Student: The target is ribosome-binding factor A from a Rhodothermaceae bacterium: MSVRTQRVAKLMHREIAGILAREFPDKSMVTVIGARVTRDLSIAYVDVSILVDSTEERQDIFDTLVEHSAAIRKLLAQRIRHQMRAVPSIRFSLDNSQETGRKIDLLLDRIKEQKNNK

The starting binder is a nanobody of 125 residues: QVQLVESGGGSVQAGGSLRLSCAASGYTSSIAVFGWFRQAPGKEREGVAALNTRDGSTYYADSVKGRFTVSLDNAKNTVYLQMNSLKPEDTALYYCAARWLFLVLNTDPEEYSYWGQGTQVTVSA

Predicted structure:
Amino acid sequence: MSVRTQRVAKLMHREIAGILAREFPDKSMVTVIGARVTRDLSIAYVDVSILVDSTEERQDIFDTLVEHSAAIRKLLAQRIRHQMRAVPSIRFSLDNSQETGRKIDLLLDRIKEQKNNK
Amino acid sequence: QVQLVESGGGSVQAGGSLRLSCAASGYTSSIAVFGWFRQAPGKEREGVAALNTRDGSTYYADSVKGRFTVSLDNAKNTVYLQMNSLKPEDTALYYCAARWLFLVLNTDPEEYSYWGQGTQVTVSA
Repeated sequence: MSVRTQRVAKLMHREIAGILAREFPDKSMVTVIGARVTRDLSIAYVDVSILVDSTEERQDIFDTLVEHSAAIRKLLAQRIRHQMRAVPSIRFSLDNSQETGRKIDLLLDRIKEQKNNK
Repeated sequence: QVQLVESGGGSVQAGGSLRLSCAASGYTSSIAVFGWFRQAPGKEREGVAALNTRDGSTYYADSVKGRFTVSLDNAKNTVYLQMNSLKPEDTALYYCAARWLFLVLNTDPEEYSYWGQGTQVTVSA
């Protein structure tokens, strides 16, 4: 990844995170955890984490986010038009790595409890 | 998950008034915008009013401006549609809807994620 694409990826991460924090009523619900861009800067791939208890609700929130990606791109364009000639299209992906880590921690705690009880 | 339940529909003569209620339950802190929509028989669903939960701003369709008022009771998680000076043309099934994102305030039904079952309003001449 070139220095130019790394710089744009950092810009996408920062600006999209700010837009999502403003546009969702619960600021903690959606977190941008990573961003990368294509070499031609035409597409930004943005990984989000959605912190809710229900898997179905997490998917509903993510689907809503994807449905509004064009509106989010329009807001992005307003924020960065002086920094870039063309604004990347946004492709969101749902990251479940925080939930996976939580499940592993819970399993380890259960194993420790079983050992202590014996 | 958000559930929306409308009430307050009924029959009224032209010139009369009705107040519709929409009670929201579930993860209601996630609701950015409430909307009211209506659908008359044989017609497409149309937007009536919308309310931004952050700043209280409202949007009204031209056909209802000055006659209808949307409001929110945050303590009850209930949005209201006060309908005055009703006309036979207002006869429709009225829906409450909600969306997660603030965006630009509008009544585009494709932007709304949750929908109530509808309540019938009938206005006789």

How does it sit on the target?

Tutor: The predictions give it no reliable placement. All the structures and effects on binding here are computed, and none is tested by experiment. Positions are numbered sequentially along each chain, without an antibody scheme.

Student: Can you tell me whether the first candidate, E to L at position 111 in CDR3, damages the interface?

Tutor: Yes, binding likely suffers, so the starting design remains the current lead. An acidic side chain becomes a greasy one, but neither version has a dependable pose whose contacts could explain the loss.

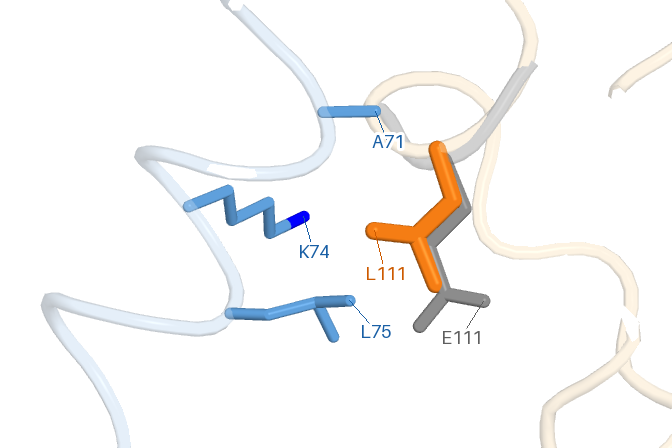
E to L at position 111 near target A71, K74 and L75, with the old binder laid onto the new pose, the old side chain gray, the new orange and target residues blue. Throughout, dashed lines are the polar contacts of just the one model drawn; the text goes by what most predictions agree on, which may be fewer bonds.

Student: I'm worried R to G at position 54, in CDR2, might wreck binding. Should I be?

Tutor: Binding is predicted to worsen, so R stays. Glycine removes a long, positive side chain and loosens the backbone, but with the placement unsettled, the cause is unclear.

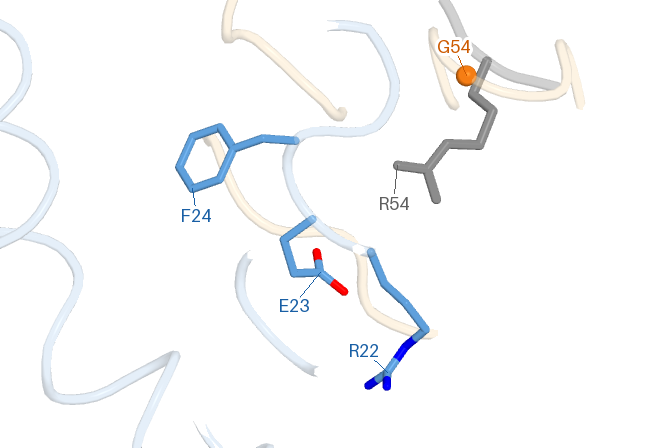
R to G at position 54, with target R22, E23 and F24.

Student: Does S to H at position 30, in CDR1, gain or lose affinity?

Tutor: Neither; predicted affinity is about the same, and the edit is dropped. The binder's position is uncertain with either the small hydroxyl or the larger ring.

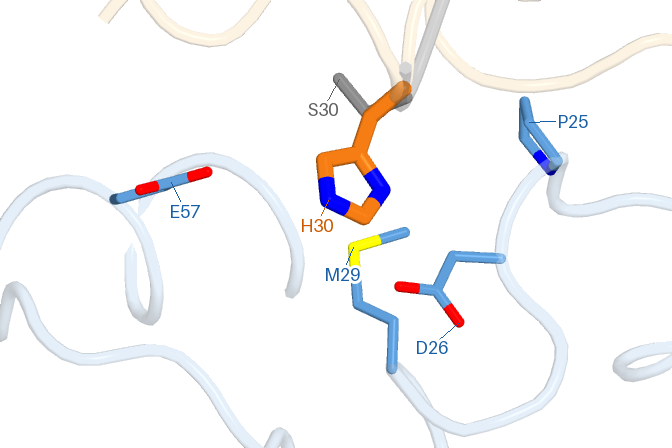
S to H at position 30, with target P25, D26, M29 and E57.

Student: What happens to affinity with two CDR3 edits together, W to H at position 100 and S to K at position 113?

Tutor: Predicted affinity rises sharply, and this candidate becomes the current lead. A definite pose appears, with binder H100 against target F24, I61 and T64, and binder K113 against target D60. The smaller ring may fit this helical surface better, and lysine may suit the acidic neighbor, but neither edit can be credited alone.

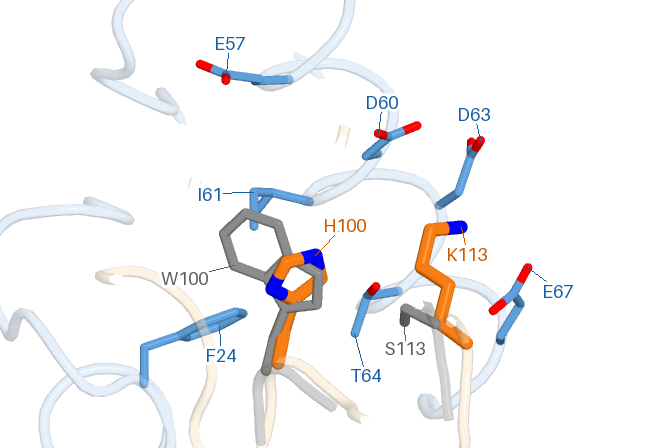
W to H at position 100 and S to K at position 113, with target residues including F24, D60, I61 and T64.

Student: Does H to Y at position 100 make the association less stable?

Tutor: Yes, the modeled association is less stable, so H stays. Tyrosine keeps target I61 and T64 but trades F24 for D60. Elsewhere, binder Y27 leaves target V52 and hydrogen-bonds to S54, while binder L103 loses target A71. The larger ring may shift how the binder sits.

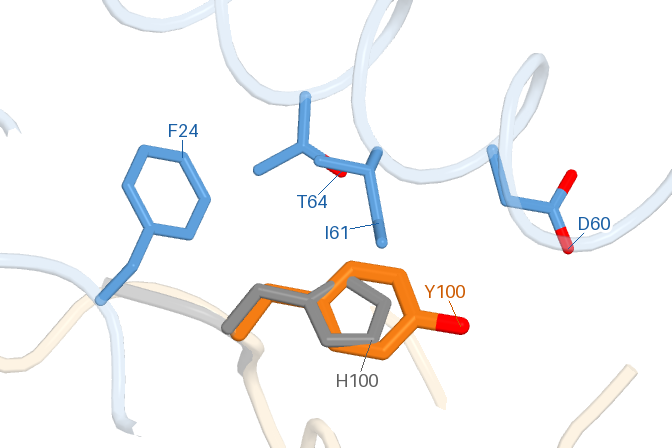
H to Y at position 100, with target F24, D60, I61 and T64.

Student: Would F to L at position 102, in CDR3, damage the interface?

Tutor: No, binding likely holds, though the current lead keeps F. Leucine retains the backbone pairing with target E23 and adds another hydrogen bond to it, but gives up target F24 and P25. Other contacts rearrange, including a new hydrogen bond from binder Y27 to target D60, which may offset the lost packing.

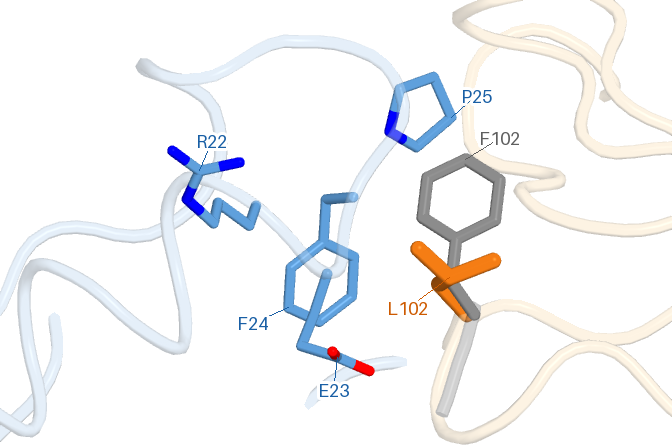
F to L at position 102, with target R22, E23, F24 and P25.

Student: Should I worry that R to D at position 54 might wreck binding?

Tutor: No, it is expected to enhance binding, and this becomes the current lead. Arginine hydrogen-bonds to the backbone of target R22 and F24, whereas aspartate makes no lasting contact. Binder Y27 trades target V52 for E56 and a hydrogen bond to D60, binder S29 meets target K27, and binder L103 loses target A71.

The benefit may come from this resettling, or from removing a positive charge near target R22. Glycine also removes that charge and fares worse, though in the starting design, so losing arginine may not be enough.

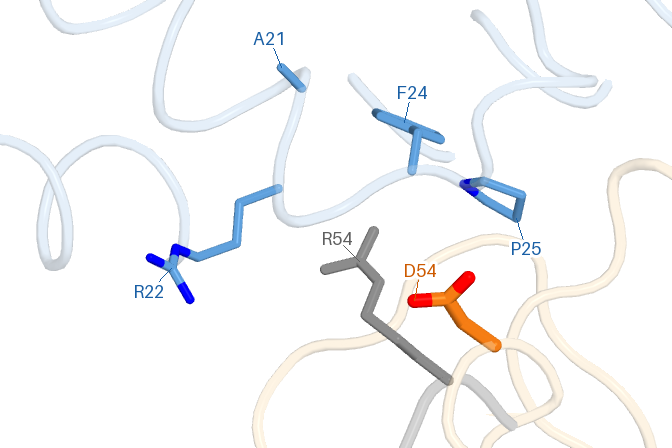
R to D at position 54, with target A21, R22, F24 and P25.

Student: Does Y to K at position 27, in CDR1, gain or lose affinity against the current lead?

Tutor: It loses a great deal of predicted affinity and is set aside. Tyrosine lies against target E56 and E57 and hydrogen-bonds to D60; with lysine, the binder has no reliable placement. A positive charge looks attractive beside those acids, but apparently cannot replace the ring's broad surface and hydroxyl.

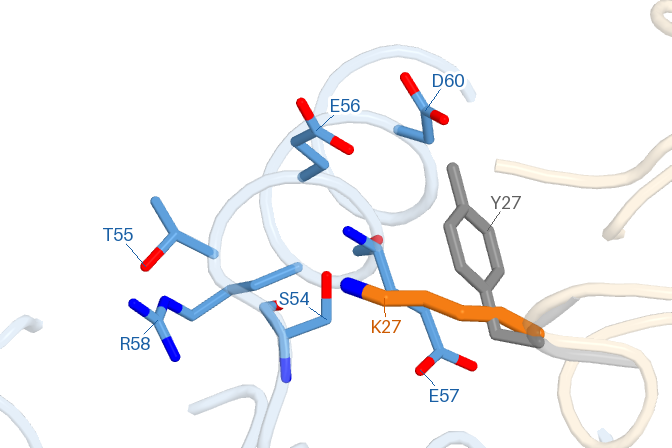
Y to K at position 27, laid onto the earlier design's pose, with target residues including E56, E57 and D60.

Student: What happens to affinity if F to L at position 102 is introduced now that the binder carries D54?

Tutor: Predicted affinity falls steeply, so F stays. Leucine again holds target E23 and loses F24 and P25. This time binder S29 also loses target K27, binder L101 loses target E23, and binder S30 slips from target S28 to M29. Perhaps binder R54 supplies a second grip on this stretch, and without it the ring matters more. An edit tolerated in one background can be costly in another.

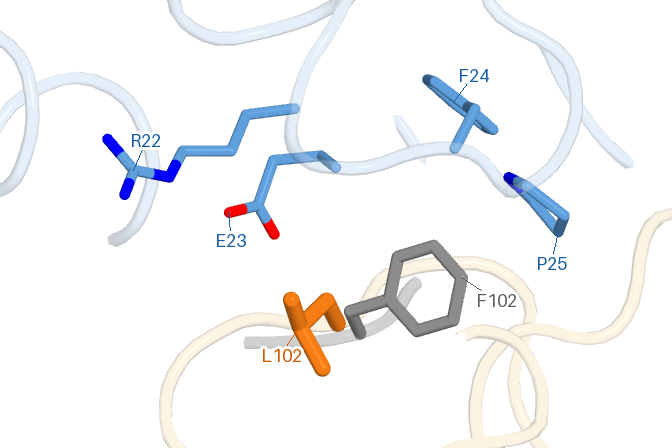
F to L at position 102, with target R22, E23, F24 and P25.

Student: Does L to M at position 101, in CDR3, destabilize the association?

Tutor: No, the modeled association becomes more stable, making this the current lead. Methionine keeps leucine's contacts with target E23, F24, T64 and H68 and also reaches I72. Its longer, flexible side chain probably fills the space between the target's helices more fully.

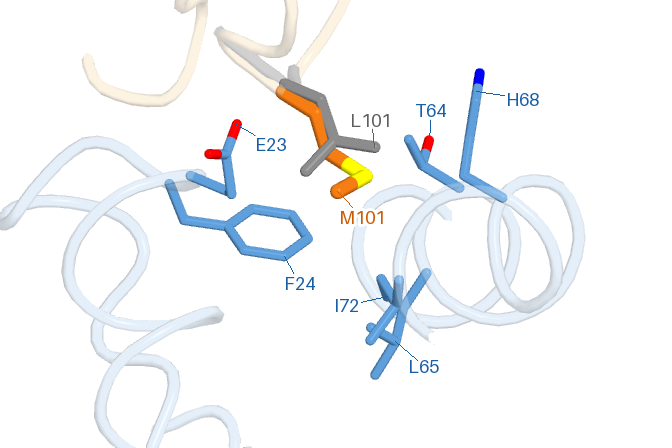
L to M at position 101, with target E23, F24, T64, L65, H68 and I72.

Student: Can you tell me whether L to P at position 103, also in CDR3, harms the interface?

Tutor: Yes, binding likely suffers badly, and L stays. Leucine rests against target H68 while its backbone hydrogen-bonds to target E23. With proline, no dependable pose remains. Proline lacks a backbone amide hydrogen and restricts the loop's shape, so it plausibly disrupts that bond.

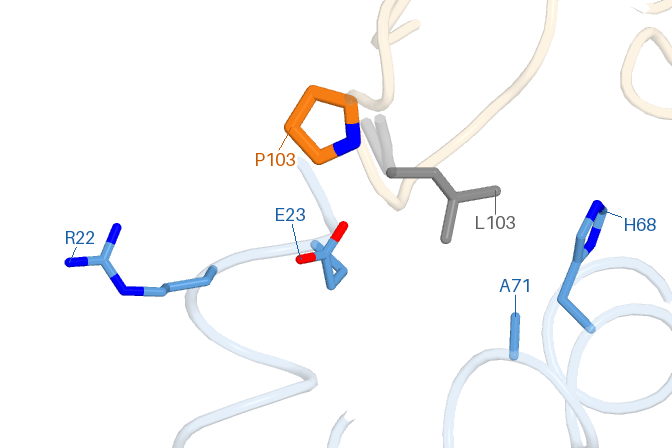
L to P at position 103, laid onto the earlier design's pose, with target R22, E23, H68 and A71.

Student: I'm worried about S to N at position 30. Should I be?

Tutor: Yes, binding is predicted to worsen, so S stays. Serine touches target S28 and hydrogen-bonds to E57. Asparagine keeps both, adding a hydrogen bond to the target's S28 backbone and contact with I61, but binder Y27 loses target E56. The extra bulk may nudge CDR1 out of position.

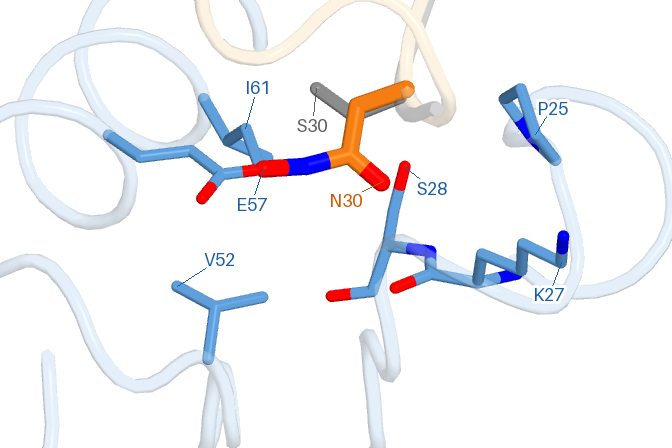
S to N at position 30, with target residues including S28, E57 and I61.

Student: Does S to H at position 30 gain or lose affinity in the current lead?

Tutor: It loses predicted affinity heavily and is dropped. Histidine keeps serine's partners and adds target K27, V52 and I61, yet binder Y27 again loses target E56. More contacts need not mean a better fit. The edit may be neutral in the starting design because there is no settled interface to crowd.

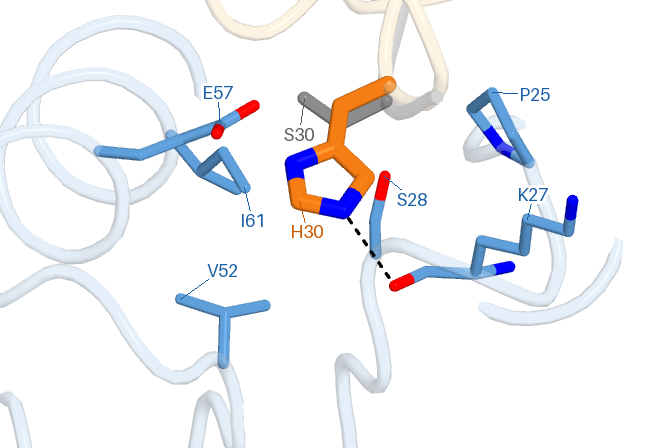
S to H at position 30, with target residues including K27, S28, V52, E57 and I61.

Student: What happens to affinity with Y to V at position 27?

Tutor: Computed affinity falls, so Y stays. In the current lead, tyrosine spans target E56 and E57, while valine reaches only E57. As with lysine, the aromatic surface seems hard to replace.

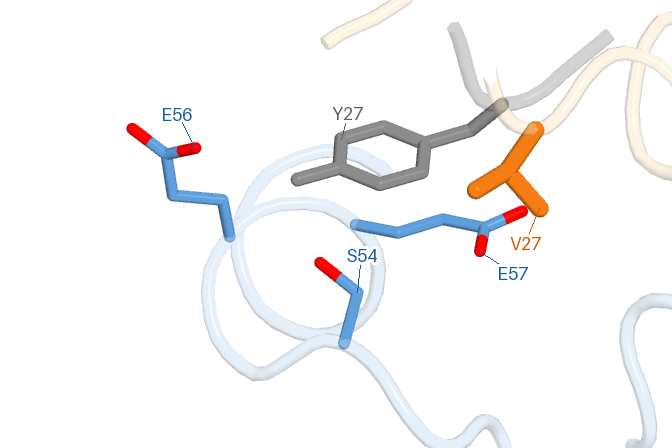
Y to V at position 27, with target S54, E56 and E57.

Student: Does A to L at position 32, in CDR1, make the association less stable?

Tutor: Yes, it is predicted to be far less stable, and A stays. Alanine sits against target P25, while the leucine candidate cannot be placed reliably. There is probably room for little more than a methyl group.

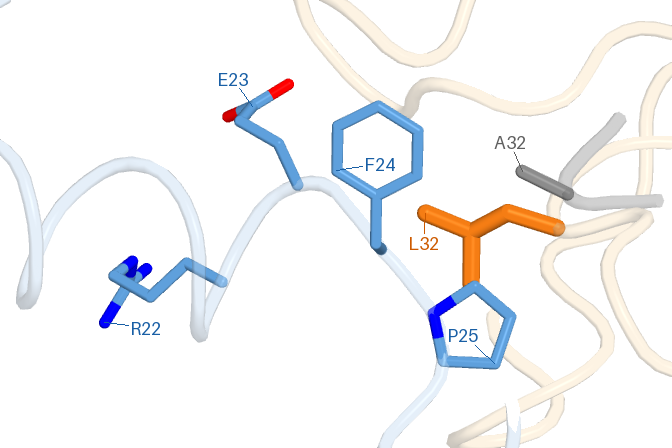
A to L at position 32, with target R22, E23, F24 and P25.

Student: Which design comes out best overall?

Tutor: The one carrying R to D at position 54, W to H at position 100, L to M at position 101 and S to K at position 113. Its interface is confidently modeled, and its predicted binding is far better than the starting design's.

Its sequence is: QVQLVESGGGSVQAGGSLRLSCAASGYTSSIAVFGWFRQAPGKEREGVAALNTDDGSTYYADSVKGRFTVSLDNAKNTVYLQMNSLKPEDTALYYCAARHMFLVLNTDPEEYKYWGQGTQVTVSA

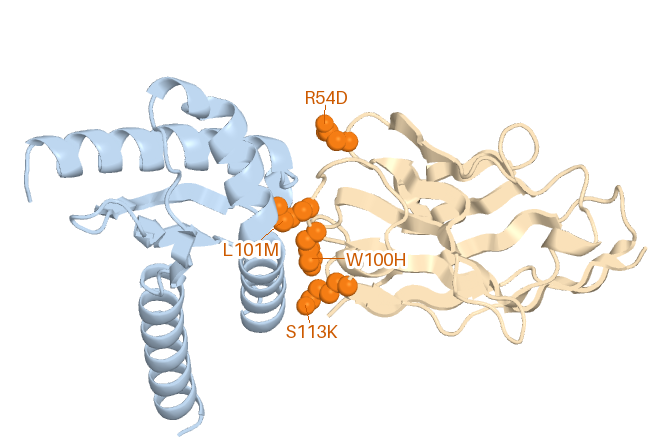
The final complex, with the target pale blue, the binder pale orange and side chains that differ from the start as orange spheres.

Student: So what does this target want from a binder?

Tutor: The predictions favor a CDR3 fitted against the target's helices. That means a compact ring, H100, against target I61 and T64; a long, flexible hydrophobic side chain, M101, spanning target F24 to I72; and an aromatic F102 over target F24 and P25. The backbone of binder F102 and L103 hydrogen-bonds to target E23, while the binder's positive K113 and hydrogen-bonding Y114 meet target D60.

In CDR1, they favor aromatic Y27 across target E56 and E57, with small side chains at binder positions 30 and 32. In CDR2, they prefer D54 to arginine, even without a steady contact.

They argue against bulk at binder positions 30 and 32, tyrosine at 100, proline at 103, and giving up the ring at 27 or, once D54 is present, at 102.